The target is a bacterial DUF6922 domain-containing protein.

Target sequence: MAILVKKIGGRKYAYLAYRHGKKVVHKYLGTASNPEVMQKMQEMAKEKEIPDKFSTLFWDTAPSRIDLKKNSRYVIERVLEIGGLNAVQWIQRIYPTRLIIEVCESSRKVSERSKNFWRIWLGY

Starting nanobody, numbered sequentially along the chain rather than by an antibody scheme: QLQLVESGGGLVQAGGSMRLSCAASRNITNYYVGWHRQAPGKQRELVAKIEGASPTEADSVKGRFTISRDNTKNTVYLQMNSLKVEDTAVYYCAAAEFPDAQVYWGQGTQVTVSS

Every structure here is predicted, and the effect of each substitution is inferred from computation, not measured.

Q: What happens when the binder's CDR3 takes the substitution P99A?

A: It is computed to be unfavorable, so the starting design remains the running best. Pro99 only grazes the target's Asn71 and Tyr74, yet with alanine the binder can no longer be placed with confidence. Such light contact explains little; proline may matter more for restricting the shape of the loop.

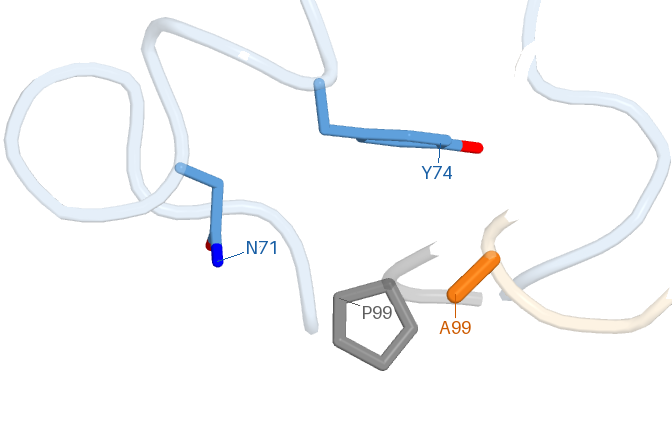
P99A is shown near Asn71 and Tyr74, with the old side chain gray, the new one orange and the target's residues blue. Throughout, dashed lines are the polar contacts of just the one model drawn; the text follows the consensus of the predictions, so the two can differ.

Q: How does the starting design fare with Y32R/G34S/F98L?

A: The calculation disfavors this step. In CDR1, Tyr32 lies against the target's Trp59, Asp60 and Thr61, while Gly34 just reaches Trp59. In CDR3, Phe98 hydrogen-bonds through its backbone to target Asp60 and rests against Asp60, Thr61, Arg65, Ile66, Asn71 and Tyr74. The variant gives up both aromatic rings and has no reliable pose, but the blame cannot be divided among its substitutions.

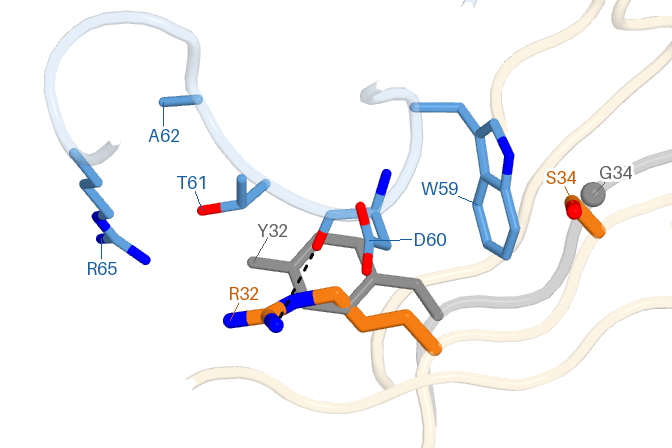
Y32R and G34S are shown with target Trp59, Asp60, Thr61, Ala62 and Arg65.

Q: What about Y32N on its own?

A: This is predicted to be advantageous and becomes the running best. Asn32 gives up tyrosine's packing with target Trp59 and Thr61, but stays against Asp60 and hydrogen-bonds to its backbone. The binder's Glu51 now meets target Thr61 and bonds to the backbone of Ala62, while Phe98 in CDR3 loses its bond and packing with Asp60. A smaller residue at position 32 may let the binder settle more comfortably against this target loop.

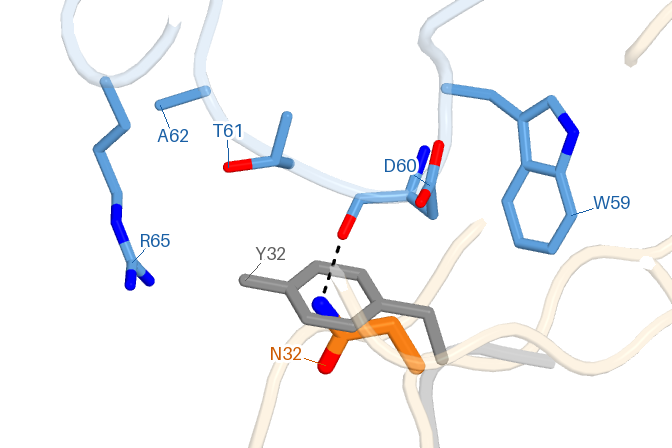
Y32N is shown beside target Trp59, Asp60, Thr61, Ala62 and Arg65.

Q: With Asn32 carried forward, what does A101T do?

A: It is predicted to be severely damaging. Ala101, in CDR3, sits against the target's Tyr74 and Glu77, and its backbone hydrogen-bonds to Arg78. With threonine, no dependable complex emerges. A side chain that branches so close to the backbone probably needs more room than this target helix leaves.

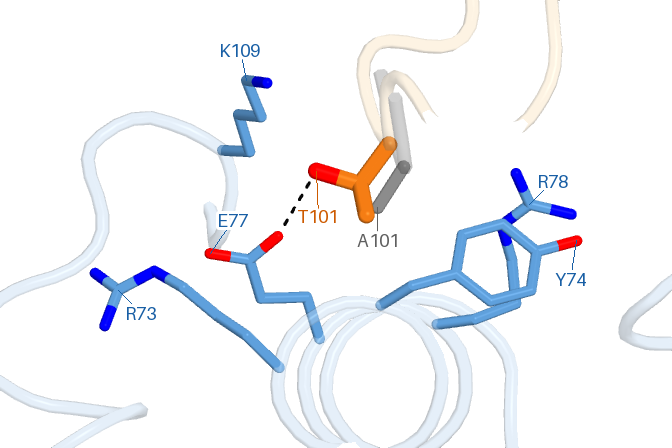
A101T is shown among target Arg73, Tyr74, Glu77, Arg78 and Lys109.

Q: Suppose the step is V33Y/D100A/A101V. What follows?

A: The combination is strongly disfavored by the calculation. Before it, the binder's Val33 brushes target Trp59, its Asp100 forms a salt bridge with target Lys109, and its Ala101 fits against the helix bearing Tyr74. Afterward the binder's placement is uncertain. Lost charge pairing and added bulk at positions 33 and 101 are all plausible causes, and this step does not separate them.

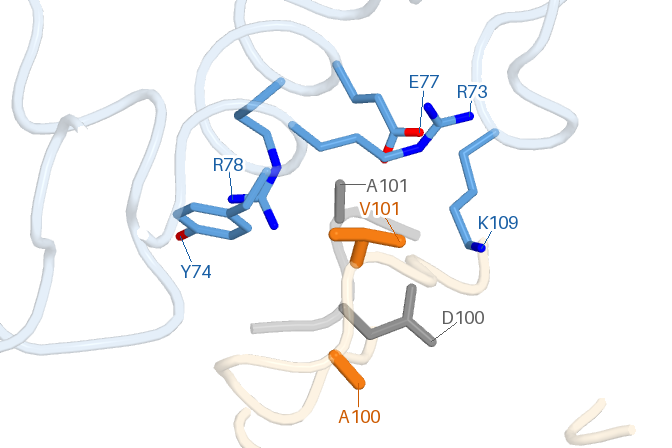
A101V and D100A are shown with target Arg73, Tyr74, Glu77, Arg78 and Lys109.

Q: What is the effect of F98A?

A: It is computed to be highly unfavorable. In the running best, Phe98 nestles among the target's Thr61, Arg65, Ile66, Asn71 and Tyr74, which can offer a ring both aliphatic and aromatic surfaces. The alanine variant finds no convincing pose. A methyl group cannot span that space, which suggests that the ring is an anchor.

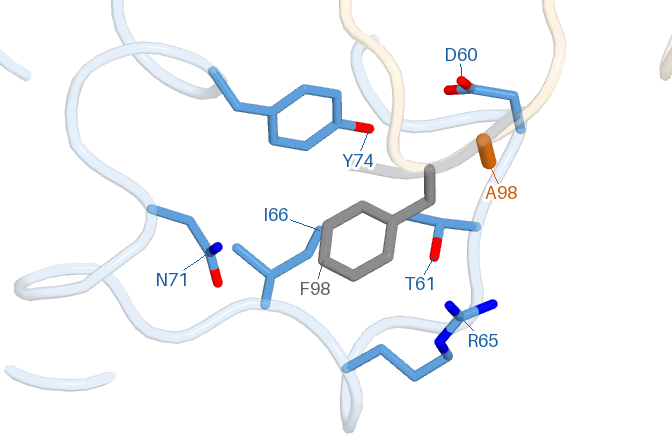
F98A is shown with target Asp60, Thr61, Arg65, Ile66, Asn71 and Tyr74.

Q: How does G34R/A94S/F98E compare with the running best?

A: The calculation disfavors it by a wide margin. The binder's Gly34 lightly touches target Trp59 and its Ala94 packs against the same residue; both become larger and more polar, while Phe98 trades its ring for a carboxylate. No trustworthy pose results. Burying polar or charged groups at these sites is probably costly, though no single substitution is isolated.

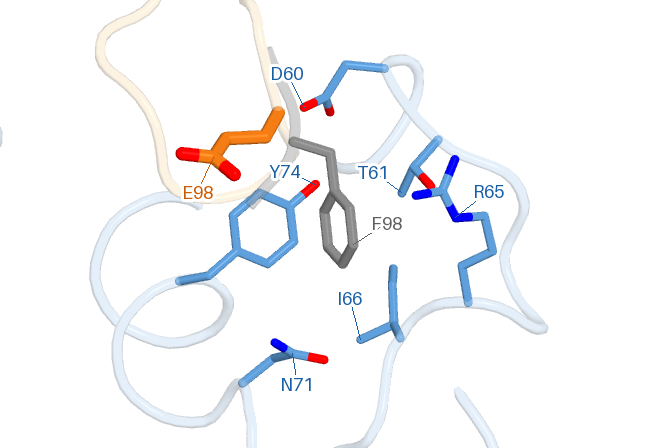
F98E is laid onto the earlier design's pose, with target Asp60, Thr61, Arg65, Ile66, Asn71 and Tyr74.

Q: Back in CDR1, what comes of N32P?

A: It is favored by the calculation, and Pro32 enters the running best. Proline keeps the packing against target Asp60 without asparagine's hydrogen bond. Elsewhere in the binder, Phe98 regains its backbone bond to Asp60, Trp105 comes against target Ile82, and Glu51 loses its contacts with target Thr61 and Ala62. The Asn32 bond thus appears dispensable, and a compact, rigid residue may position the surrounding loops better.

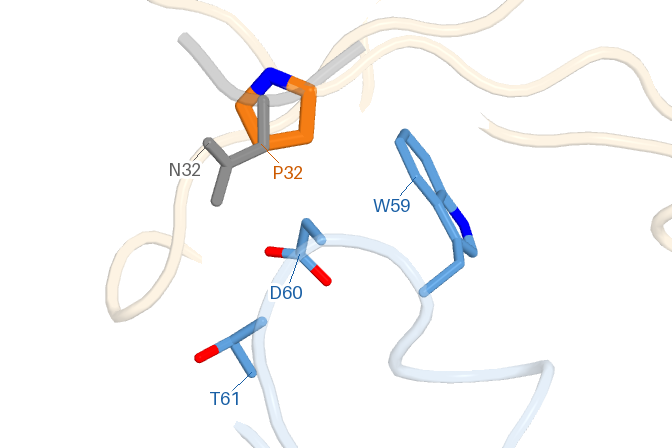
N32P is shown beside target Trp59, Asp60 and Thr61.

Q: On the Pro32 design, what does F98Y/P99D/A101S bring?

A: This step is predicted to be very damaging. The binder's Phe98 occupies the site between target Thr61 and Tyr74, its Pro99 skims Asn71 and Tyr74, and its Ala101 rests on Tyr74 and Glu77. The variant cannot be placed reliably. Each substitution adds polarity to a nonpolar part of CDR3, and removing proline may also loosen the loop, but their separate effects are unknown.

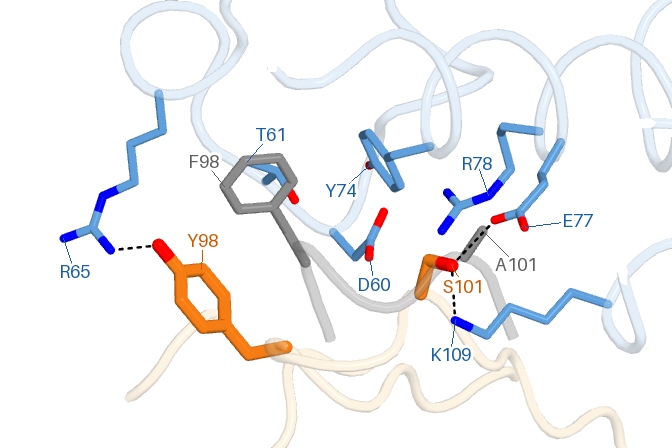
F98Y and A101S are shown with target residues including Asp60, Arg65, Tyr74, Glu77 and Arg78.

Q: Further along CDR3, what about V103K?

A: It is computed to be strongly unfavorable. Val103 lies against the target's Arg78, and with lysine the model settles on no credible arrangement. A reasonable inference is that a long, positively charged side chain is a poor neighbor for arginine, where compact valine packs without repulsion.

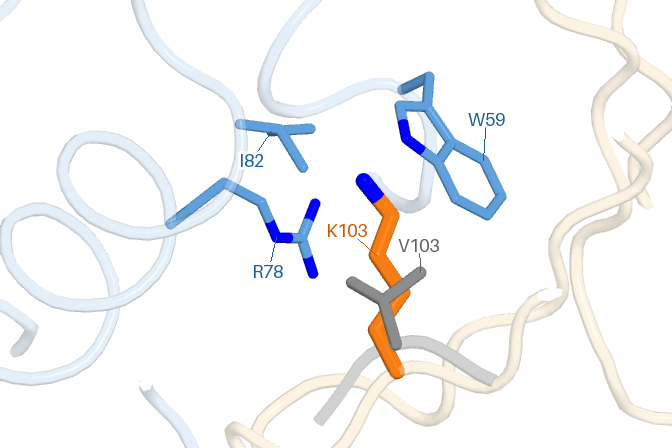
V103K is laid onto the earlier design's pose, near target Trp59, Arg78 and Ile82.

Q: Where does G34M/F98M/Q102I lead?

A: The calculation disfavors it. The binder adopts a different pose, in which Met34 meets target Ile120 and Trp121, whereas Gly34 sat by Trp59. Met98 lies on target Phe117, away from the phenylalanine's site. The binder's Gln102 grazed target Arg108 and Lys109, but Ile102 has no consistent partner. New hydrophobic contacts evidently need not make up for the ones they replace.

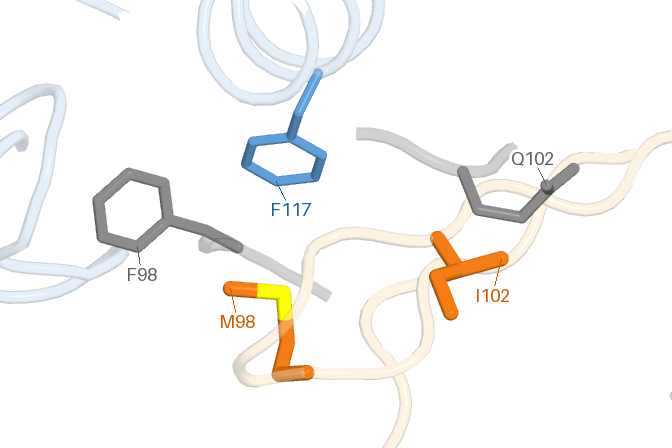
F98M and Q102I are shown with target Phe117, the old binder laid onto the new pose.

Q: How does the single substitution F98T turn out?

A: It is predicted to be highly damaging. Phe98 supplies a backbone bond to target Asp60 and broad packing from Thr61 to Tyr74, whereas the threonine variant has no well-defined pose. Like alanine, threonine is probably too short to fill the space the ring occupies.

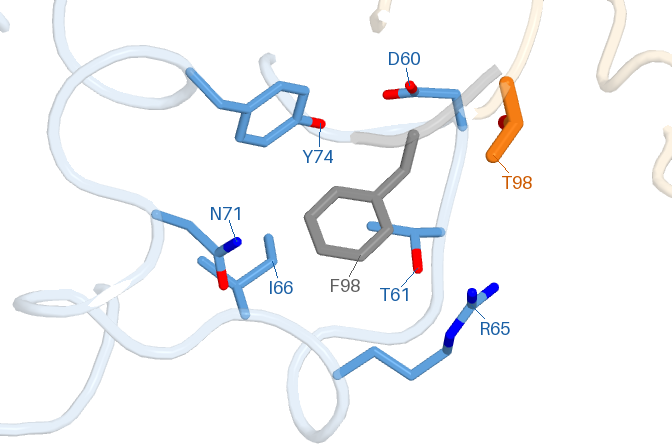
F98T is laid onto the earlier design's pose, among target Asp60, Thr61, Arg65, Ile66, Asn71 and Tyr74.

Q: And P99Q, one position along?

A: This substitution is heavily disfavored by the calculation. Pro99 makes only glancing contact with target Asn71 and Tyr74, yet glutamine leaves the complex unresolved. Since both a small residue and a longer polar one do worse here, proline's contribution is likely conformational, perhaps presenting the neighboring Phe98 to the target.

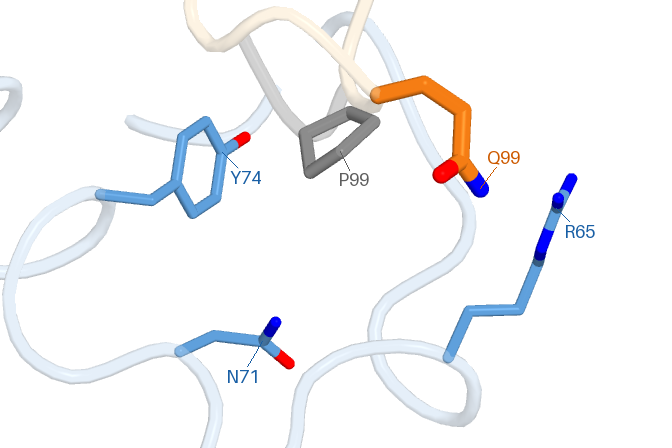
P99Q is shown near target Arg65, Asn71 and Tyr74.

Q: At the base of CDR3, what does A94V do?

A: It is computed to be very unfavorable. Ala94 sits directly against the target's Trp59, and the valine variant yields no secure placement. Valine is also nonpolar, so size is the likelier problem: its extra methyl groups may intrude on the space the tryptophan needs.

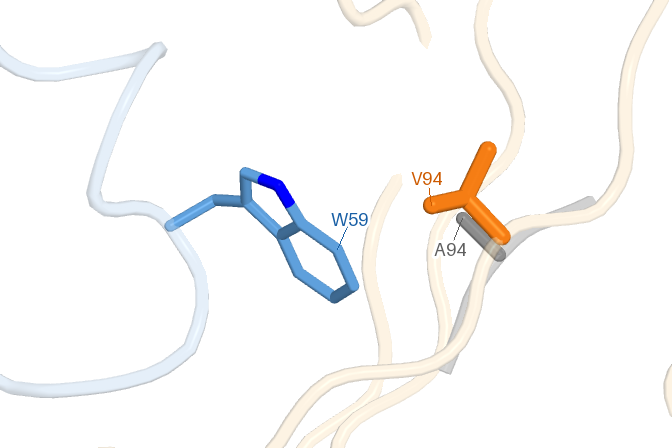
A94V is shown beside target Trp59.

Q: What is the result of K49R/A94G/A95R?

A: The step is computed to be favorable, and all three substitutions join the running best. In CDR2, Arg49 does what lysine did, packing against target Trp59 and hydrogen-bonding to its backbone. Gly94 touches Trp59 more lightly than alanine did, and position 95 remains marginal to it. The binder's Ala101 regains its backbone bond to target Arg78, while its Trp105 leaves Ile82. Extra room for Trp59 may help, but the contacts do not clearly explain the gain, and no one substitution can claim it.

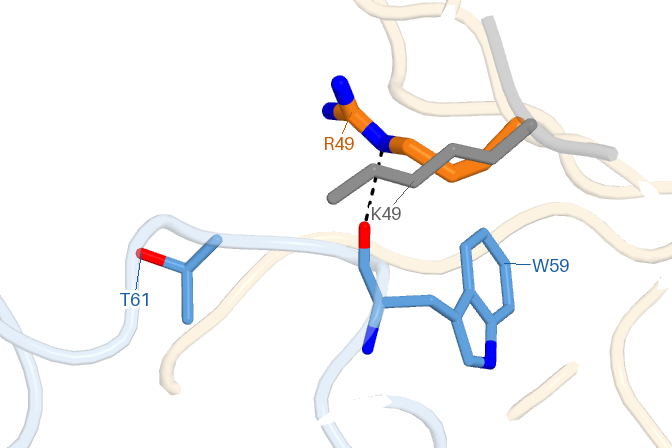
K49R is shown with target Trp59 and Thr61.

Q: From this running best, how does G34I/E51H/E97Y fare?

A: It is predicted to be severely damaging. The original residues make only faint contact with the target: Gly34 with Trp59, Glu51 with Asp60 and Arg65, and Glu97 with Asp60. In the variant the pose shifts. Ile34 meets target Trp121, Tyr97 brushes target Phe117, and His51 lies against target Leu85, Asn86, Gln89 and Trp121, hydrogen-bonding to Asn86. Meanwhile the binder's framework residues His36 and Leu46 lose their hold on Trp59. Bulk at position 34 may displace that tryptophan, although this position is not changed alone.

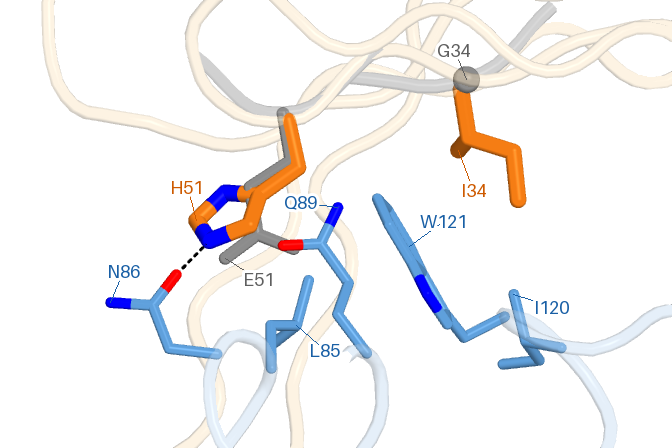
E51H and G34I are shown with target Leu85, Asn86, Gln89, Ile120 and Trp121, the old binder laid onto the new pose.

Q: What happens with D100I?

A: The calculation strongly disfavors it. Ile100 still reaches the target's Lys109, but simple packing replaces the salt bridge made by Asp100. Because this substitution comes alone, it suggests that the charge pairing matters and that nonpolar contact with the lysine is a poor replacement.

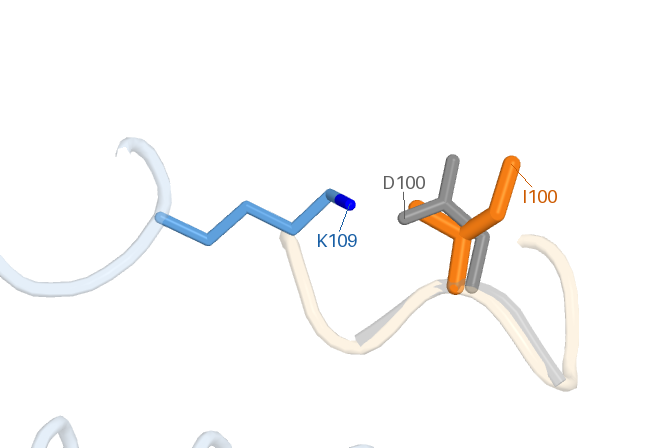
D100I is shown beside target Lys109.

Q: How does the design respond to A96I?

A: The substitution is computed to be highly unfavorable. Ala96, in CDR3, fits against the target's Trp59 and Asp60, and with isoleucine no reliable pose is found. As at position 94, a larger hydrophobic side chain probably crowds the target loop.

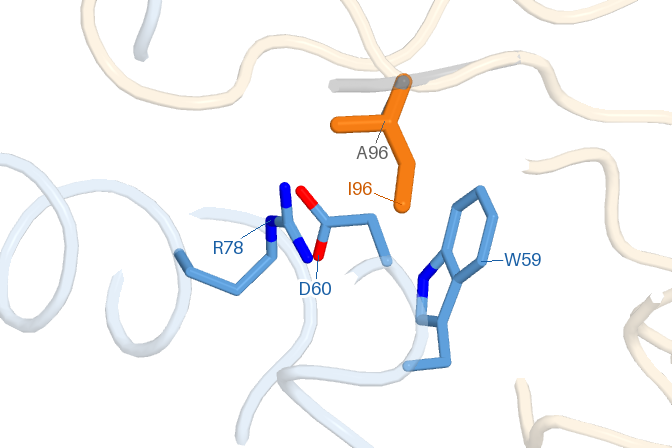
A96I is laid onto the earlier design's pose, with target Trp59, Asp60 and Arg78.

Q: What does P32A/F98S/P99Q do?

A: It is predicted to be very damaging, and the running best stands. The step removes Pro32 from beside target Asp60, the Phe98 ring from its site by target Ile66 and Tyr74, and Pro99 from that site's edge. The resulting placement is uncertain. This agrees with the single substitutions at positions 98 and 99, and says little about Ala32 itself.

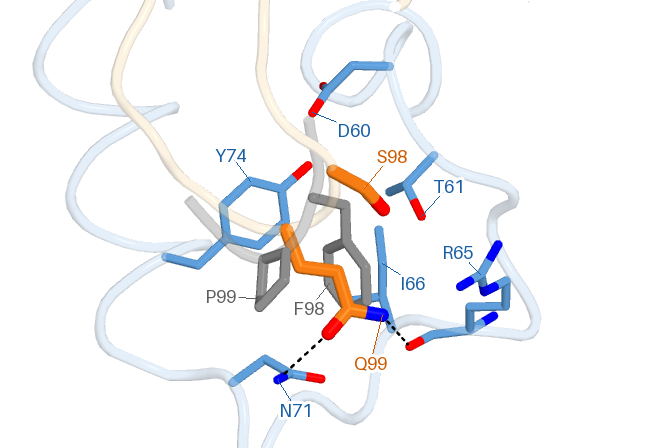
F98S and P99Q are shown with target Asp60, Thr61, Arg65, Ile66, Asn71 and Tyr74.

The best design overall carries Y32P/K49R/A94G/A95R. The calculation favors it over the start by a large margin, although its modelled interface is only moderately confident.

Final sequence: QLQLVESGGGLVQAGGSMRLSCAASRNITNYPVGWHRQAPGKQRELVARIEGASPTEADSVKGRFTISRDNTKNTVYLQMNSLKVEDTAVYYCGRAEFPDAQVYWGQGTQVTVSS

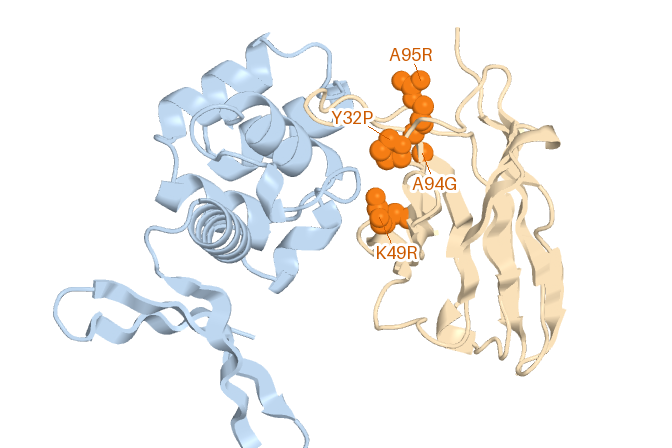
The whole final complex is shown with the target pale blue, the binder pale orange and the side chains that differ from the start as orange spheres.

The predictions favor a binder that surrounds the target's Trp59 while leaving it room. The binder's His36, Leu46, Arg49, Ala96 and Val103 pack around it, with hydrogen bonds from His36 and Arg49, and its Gln43 adds a bond to the backbone of target Gly83. Small residues are preferred near the tryptophan: glycine or alanine at 94, alanine at 96 and, on the weaker evidence of combined substitutions, glycine at 34. At binder position 32, against target Asp60, proline is favored over asparagine, and asparagine over tyrosine.

In CDR3, the predictions favor phenylalanine at 98 for the site around target Ile66 and Tyr74, proline at 99, aspartate at 100 to pair with target Lys109, and alanine at 101 against the target helix. They disfavor shrinking the side chain at 98, replacing Pro99, exchanging the charge at 100 for a hydrophobic group, placing lysine at 103, and adding branched bulk at 94, 96 or 101.